User: The target is a helix-turn-helix domain protein from Mycolicibacterium: MENTRVDEAAAYFADRLRTLMGGHLAVQPRTGRQRRVTPLSVHRMLQVEHPDLKLSQTQWYRYCNGVASPRLNEVCAVADIFGVTPSYFVRDTHPH

The starting nanobody, numbered sequentially along its chain, is: QVQLVESGGGLVQAGDSLRLSCAASGRTFSKYEAGWFRQAPGKERERVASISPSGGSTDYADSVKGRFTISRDNAKRTLYLQMNTLKPEDTAVYYCAAGRAGLYGYWGQGTQVTVSS

The two are predicted to dock like this:
């Protein structure tokens, strides 16, 4: 099966994640060493903090690239890692 | 979500002490690890000290060990940095920060500390 249409929800998640990664600083506790937040480092944190998620690296990169939509529990887990509400990753379509 | 506001910076002489405070807003401050970072002109921001959500574990940069003490009061939603035996090389803008799992995404505006010789 081919999915050639860009899923707006998938693209929105990927864009929001990219913004969070760019706005956060990863700091190793004991050394204070600072590192950029990368898709790989977030995946490693998900495996530690949310081991029941069973999210493969391949599928994670698909979410990061906006070519697949994460499941709701996966959105919640990512939000937990960054300390934001899950709504950060969900497009607000409600008129203001 | 957490908003952070630093206070207590100023101009002091080498050997002096200074106490920085960081007021946190939001109900969830106690769920975040927190830390103090500093940035001197022309240098990269560096971690000075960090503290676990409960306050039970701390870490310090080697350059400040034995001189600086980080603490927190979760009931008052406040983070502190006690800076003793200040040196001119401690001159920097000091930032309060909070995050989870080693990711610091909430930052204050910074407070200037200047240590003259």

Expert: All the structures and binding effects discussed here come from computation rather than measurement.

User: The nanobody's Gly105, in CDR3, only grazes the target's Gly23 and His24. Would the G105A mutant bind more weakly than the starting design, or more strongly?

Expert: More weakly, according to the predictions. The mutant has no reliable bound pose. Even a methyl group may crowd this spot, or the loop may need a backbone shape that glycine adopts most easily. The starting sequence remains the working design.

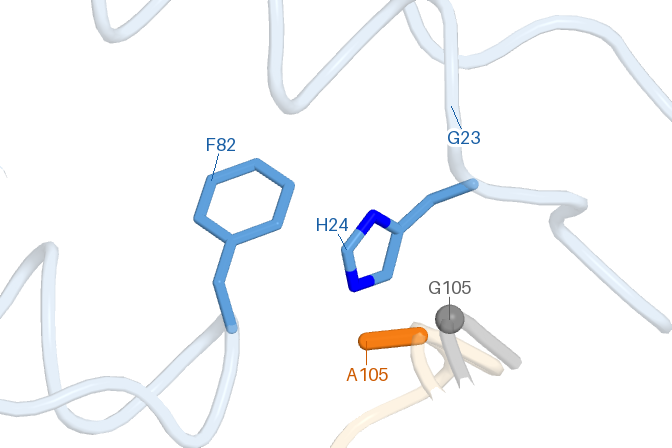
G105A overlaid on the earlier pose, with the old residue in gray, the new one in orange and the target's Gly23, His24 and Phe82 in blue. Only one of the repeated predictions is pictured each time, with dashes for its possible hydrogen bonds; a bond that most other predictions lack is treated as absent in the text.

User: The binder's Tyr32, in CDR1, hydrogen-bonds to the backbone of target Gly83, and its Gly102, in CDR3, pairs backbone to backbone with target Val27. Comment on whether Y32Q with G102D favors or disfavors binding.

Expert: The pair is predicted to disfavor binding and is dropped. The mutant cannot be placed on the target with confidence, and either substitution could be responsible.

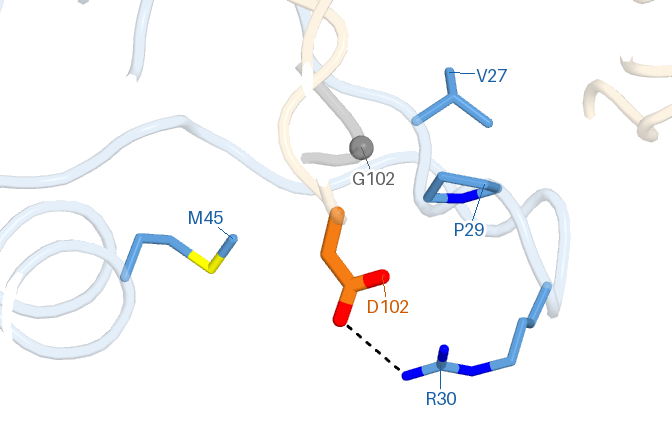
G102D beside the target's Val27, Pro29, Arg30 and Met45.

User: G105R puts arginine where the binder's glycine skims target Gly23 and His24. Should it be considered a downgrade from the working design?

Expert: Yes, a predicted downgrade. No convincing complex emerges. Arginine, though very different from alanine, also takes up space and restricts the backbone, which may be the shared problem.

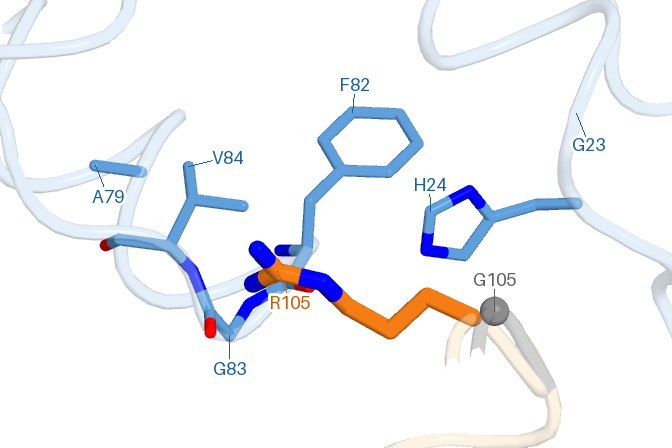
G105R overlaid on the earlier pose, near the target's Gly23, His24, Phe82 and Gly83.

User: Leu103 in CDR3 nestles against the target's Ala26, Val37, Met45 and Phe82. Is binding enhanced by L103F?

Expert: No, computed binding is diminished. The new contacts are uncertain, but a rigid aromatic ring may be too large for the hydrophobic pocket that leucine occupies.

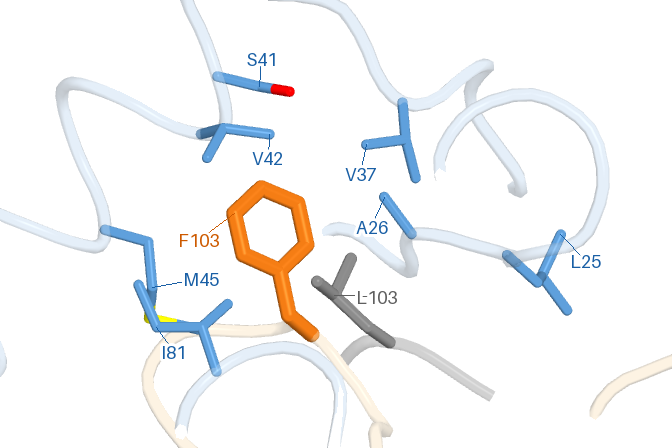
L103F among the target's Ala26, Val37, Met45 and Ile81.

User: Y32G removes the binder side chain that bonds to target Gly83, and L103Y replaces the leucine in that pocket. Would this mutant bind more weakly or more strongly?

Expert: More weakly is the expectation, so the working design stands. There is no trustworthy pose to inspect. A lost hydrogen bond and a crowded pocket are both plausible, and this mutant cannot separate them.

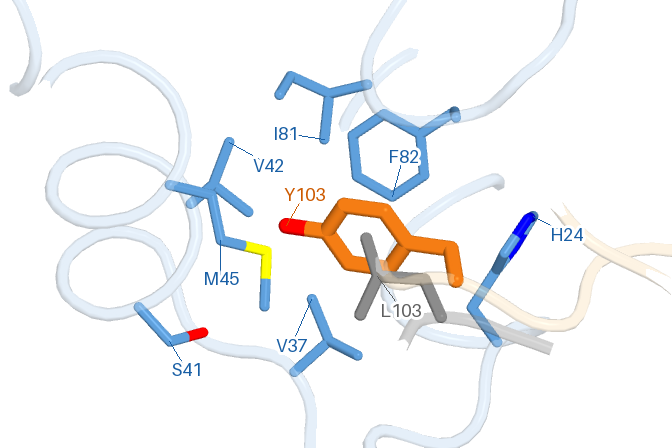
L103Y overlaid on the earlier pose, among the target's Val37, Met45, Ile81 and Phe82.

User: Asp59 in CDR2 rests against target Pro29, while the binder's Gly102 makes its backbone bond to target Val27. Does D59E with G102S favor or disfavor binding?

Expert: It favors binding in the model, and both substitutions enter the working design. Glu59 still meets Pro29, while Ser102 keeps the backbone bond and adds its own contact with that proline. Closer packing around Pro29 may help, though neither substitution can take the credit alone.

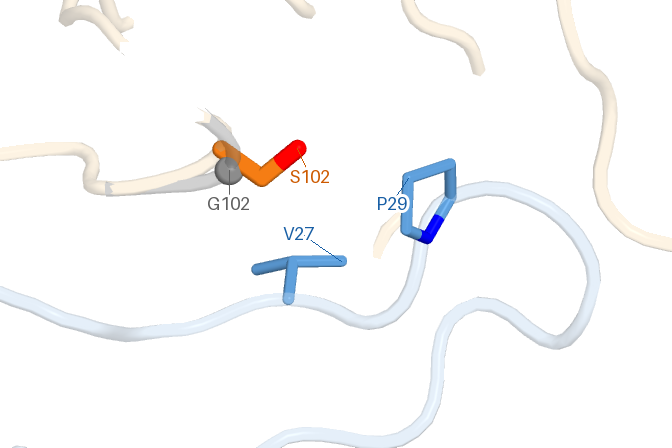
G102S with the target's Val27 and Pro29.

User: Arg100 in CDR3 forms a salt bridge with target Asp80, hydrogen-bonds to its backbone and lies against target Gly83. Is R100F a downgrade?

Expert: Yes, a large predicted downgrade, with no dependable pose. A phenylalanine side chain has neither a positive charge nor a hydrogen-bond donor, so it probably leaves Asp80 without a partner.

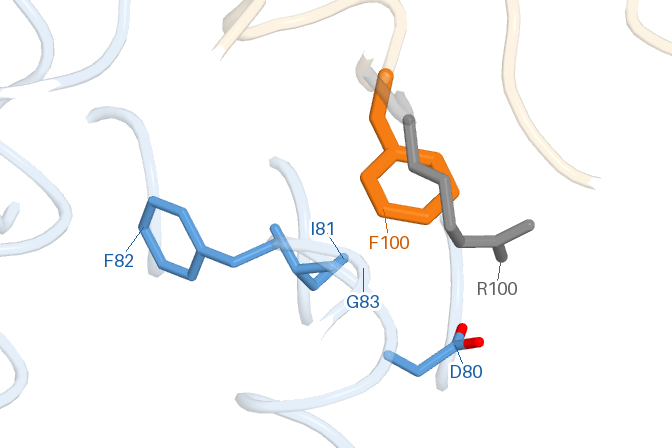
R100F overlaid on the earlier pose, beside the target's Asp80, Ile81, Phe82 and Gly83.

User: Ala101 in CDR3 scarcely reaches the target's Met45 and Ile81. Is binding enhanced by A101Y?

Expert: Yes, predicted binding is greatly enhanced, and Tyr101 joins the working design. It lies against the target's Met45, Glu49, Asp80 and Ile81, and hydrogen-bonds to Asp80. Tyrosine seems to suit this mixed patch, covering nonpolar surface that alanine leaves open while offering a polar group to the acidic edge.

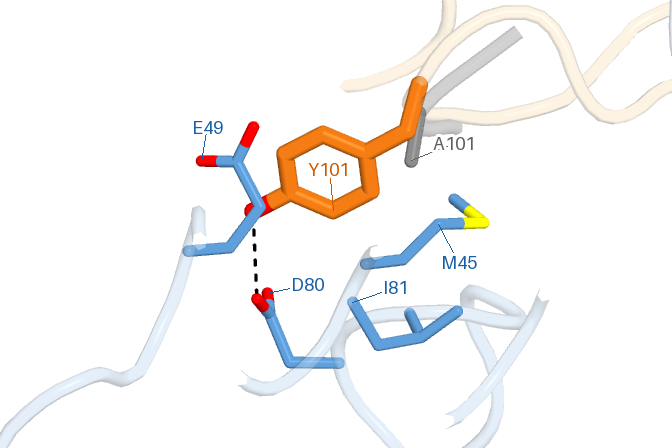
A101Y with the target's Met45, Glu49, Asp80 and Ile81.

User: Y101S shrinks the binder residue covering that patch, and G105A replaces the glycine near target Gly23 and His24. Would the mutant bind more weakly than the working design, or more strongly?

Expert: Far more weakly, by prediction, and its placement is unresolved. Losing the ring probably hurts, but G105A is unfavorable by itself in the starting design, so the blame may be shared.

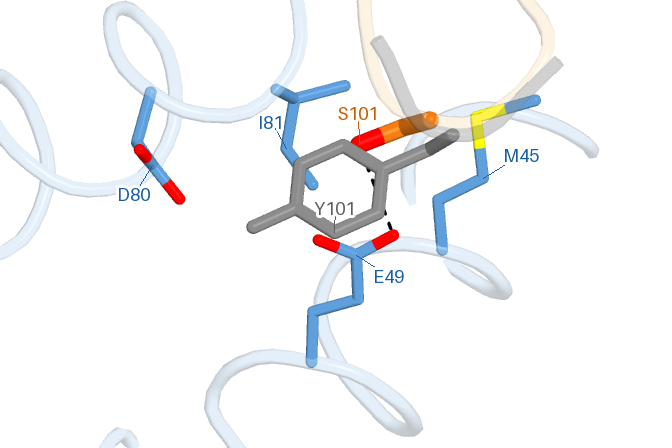
Y101S beside the target's Met45, Glu49, Asp80 and Ile81.

User: The binder's Ser102 touches target Pro29 and shares a backbone bond with target Val27. Comment on whether reverting it, S102G, favors or disfavors binding.

Expert: It does neither in the predictions, so Ser102 stays. Glycine keeps the backbone bond and gives up the proline contact. That suggests the serine side chain contributes little, at least with Glu59 and Tyr101 present in the binder.

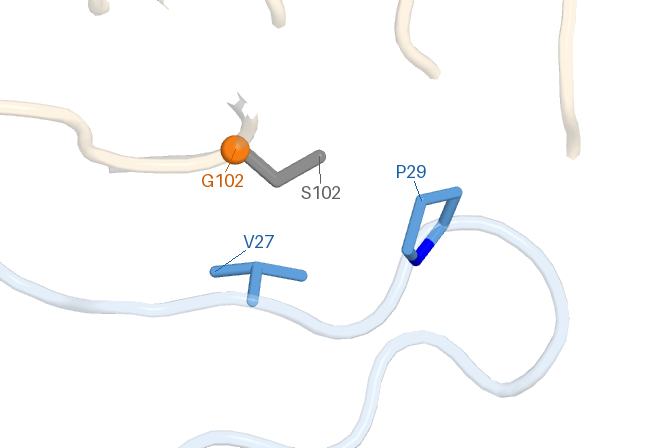
S102G next to the target's Val27 and Pro29.

User: In the current working design, Leu103 contacts the target's Ala26, Met45 and Phe82. Should L103F be considered a downgrade in this background?

Expert: Yes, a severe computed downgrade, again without a credible pose. The substitutions adopted nearby apparently do nothing to help the pocket accept a ring.

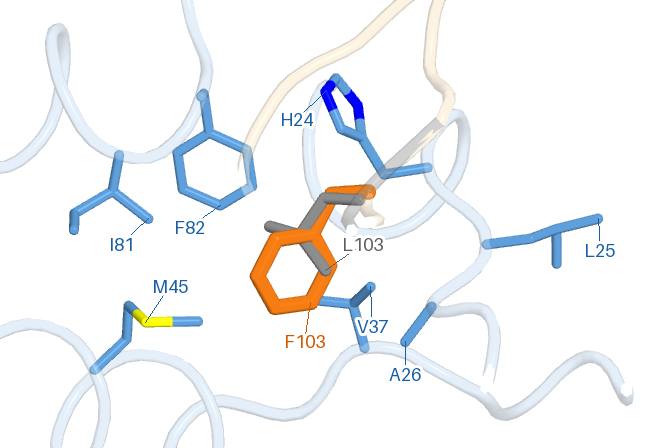
L103F surrounded by the target's Ala26, Val37, Met45 and Phe82.

User: R100N replaces the binder arginine paired with target Asp80, and G105D replaces the glycine bordering target Gly23 and His24. Is binding enhanced?

Expert: No, it is predicted to be sharply diminished. The bound arrangement is unclear. Asparagine cannot form the salt bridge, and aspartate adds bulk and charge where glycine seems preferred, so both may contribute.

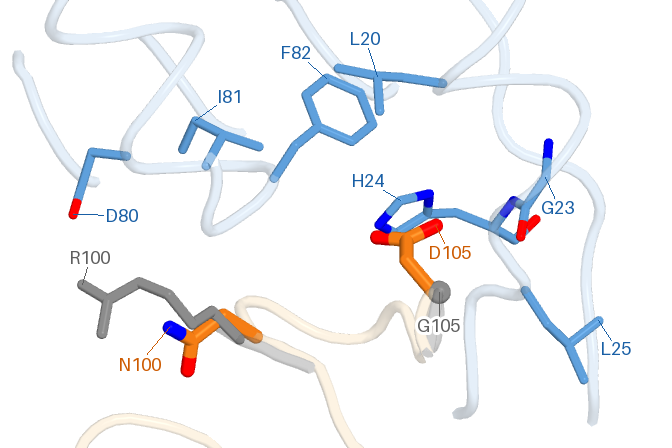
R100N and G105D overlaid on the earlier pose, with the target's Gly23, His24, Asp80 and Phe82.

User: Tyr106 in CDR3 hydrogen-bonds to the backbone of target Gly83. Would Y106W bind more weakly or more strongly?

Expert: More strongly, the model suggests, and Trp106 is carried forward. The hydrogen bond disappears, and the larger ring settles against target Val84. Covering that hydrophobic side chain may be worth more than a polar bond for which water competes.

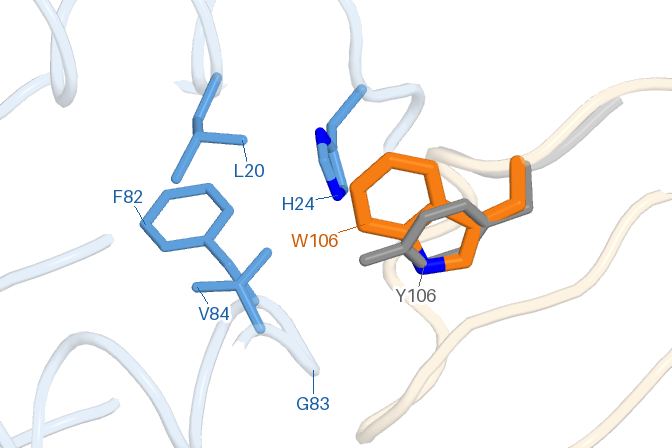
Y106W near the target's His24, Phe82, Gly83 and Val84.

User: The binder's Ser102 meets target Val27 and Pro29, and its Trp106 covers target Val84. Does S102I with W106V favor or disfavor binding?

Expert: It is expected to disfavor binding and is not kept. Ile102 preserves serine's contacts, but Val106 has no lasting contact with the target, and the binder's Leu103 loses touch with target Val37. Valine's short reach is a plausible cause, although a cost from isoleucine cannot be excluded.

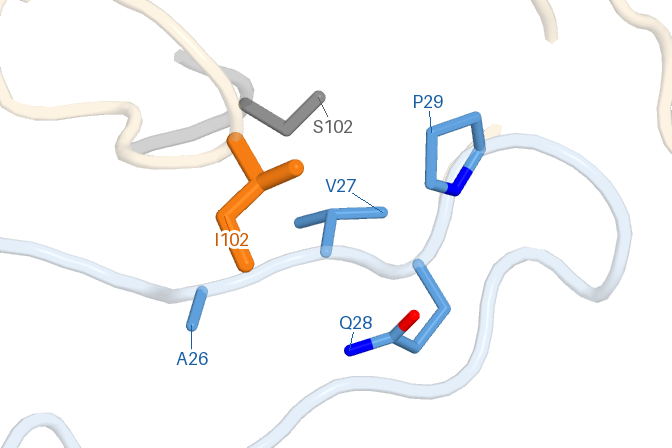
S102I alongside the target's Ala26, Val27, Gln28 and Pro29.

User: The binder's Tyr32 bonds to target Gly83, and its Leu103 now sits among target His24, Ala26, Val37, Met45 and Phe82. Is Y32K with L103I a downgrade?

Expert: Yes, a major predicted downgrade. Lys32 loses the hydrogen bond and only brushes Gly83, while Ile103 trades Val37 for target Ile81. Elsewhere, the binder's Tyr101 loses Met45, although its Trp106 gains Phe82 and Gly83. The missing bond could be responsible, as could a shift in packing caused by isoleucine branching closer to the backbone.

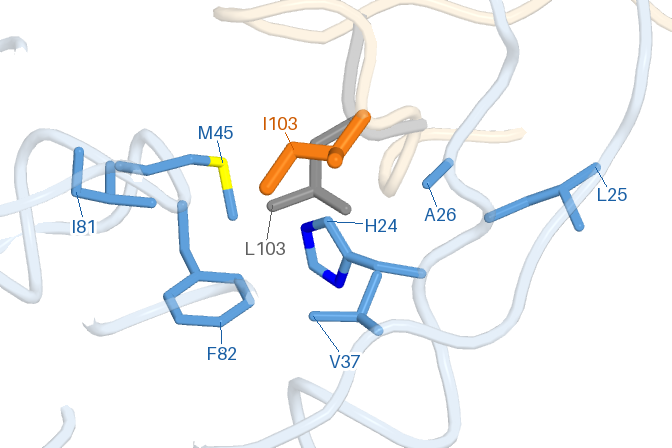
L103I among the target's His24, Ala26, Val37, Met45, Ile81 and Phe82.

User: G105E puts glutamate where the binder's glycine lightly touches target Gly23 and His24. Is binding enhanced?

Expert: No, modeled binding is greatly diminished, and no pose is well supported. Since small, positive and negative side chains all fare poorly here, space or backbone geometry is a likelier explanation than charge alone.

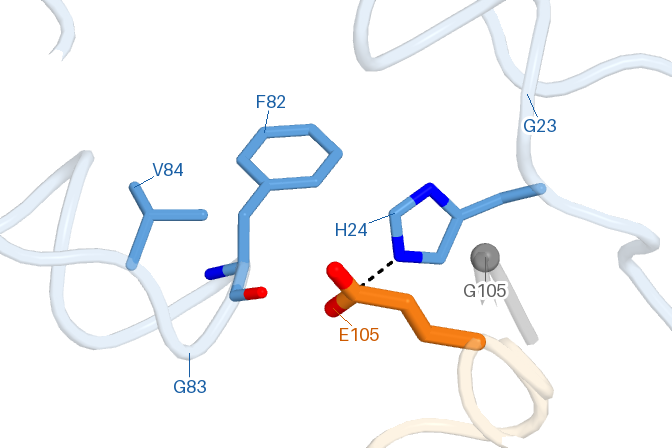
G105E overlaid on the earlier pose, near the target's Gly23, His24 and Phe82.

User: The binder's Arg100 engages target Asp80 and Gly83, and its Trp106 leans on target Val84. Would R100Y with W106F bind more weakly or more strongly?

Expert: Much more weakly, as computed. Tyr100 still touches Gly83 but loses both the salt bridge and the hydrogen bond to Asp80. Phe106 makes only glancing contact with target Phe82, Gly83 and Val84, and the binder's Leu103 exchanges target Val37 for Ile81. Losing arginine probably matters, given R100F, but the smaller ring at 106 may also carry a cost.

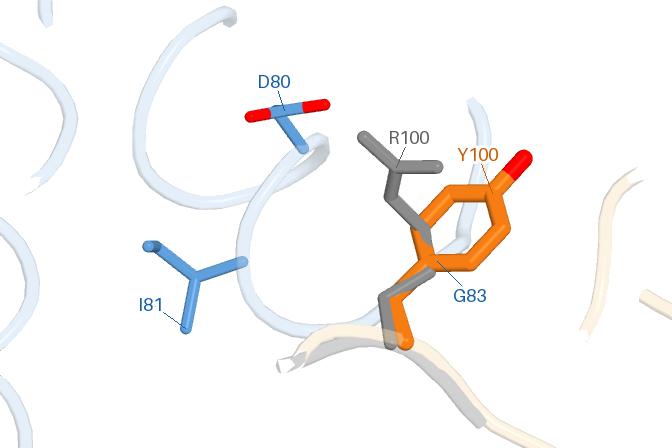
R100Y beside the target's Asp80, Ile81 and Gly83.

User: Which design comes out best overall?

Expert: The working design carrying D59E, A101Y, G102S and Y106W, which is predicted to bind far better than the start and has a confidently modeled interface.

Its sequence is: QVQLVESGGGLVQAGDSLRLSCAASGRTFSKYEAGWFRQAPGKERERVASISPSGGSTEYADSVKGRFTISRDNAKRTLYLQMNTLKPEDTAVYYCAAGRYSLYGWWGQGTQVTVSS

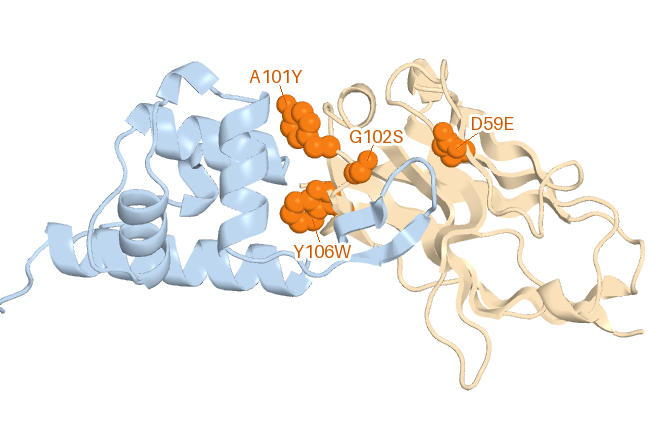
The whole final complex, with the target in pale blue, the binder in pale orange and the side chains that differ from the start as orange spheres.

User: What does this target want from a binder?

Expert: The predictions favor an interface carried mainly by CDR3. The backbones of binder residues 102 and 104 pair with the target strand at Val27 and Leu25. Around them, the preferred side chains are a positive arginine at 100 for target Asp80, tyrosine at 101 for the mixed patch around target Met45 and Asp80, leucine at 103 for the hydrophobic pocket, and a broad tryptophan at 106 for target Val84. Position 105 does best as glycine, while serine and glycine serve about equally at 102.

Outside that loop, the binder's Tyr32 bonds to target Gly83, its Glu59 meets target Pro29, and its framework Phe37 and Trp107 cover the target strand, though no mutant isolates their contributions.

The predictions argue against adding a side chain at 105, putting an aromatic ring at 103 or giving up the salt bridge at 100. Shrinking the rings at 101 or 106, or replacing Tyr32, also looks unfavorable, although much of that evidence comes from paired substitutions.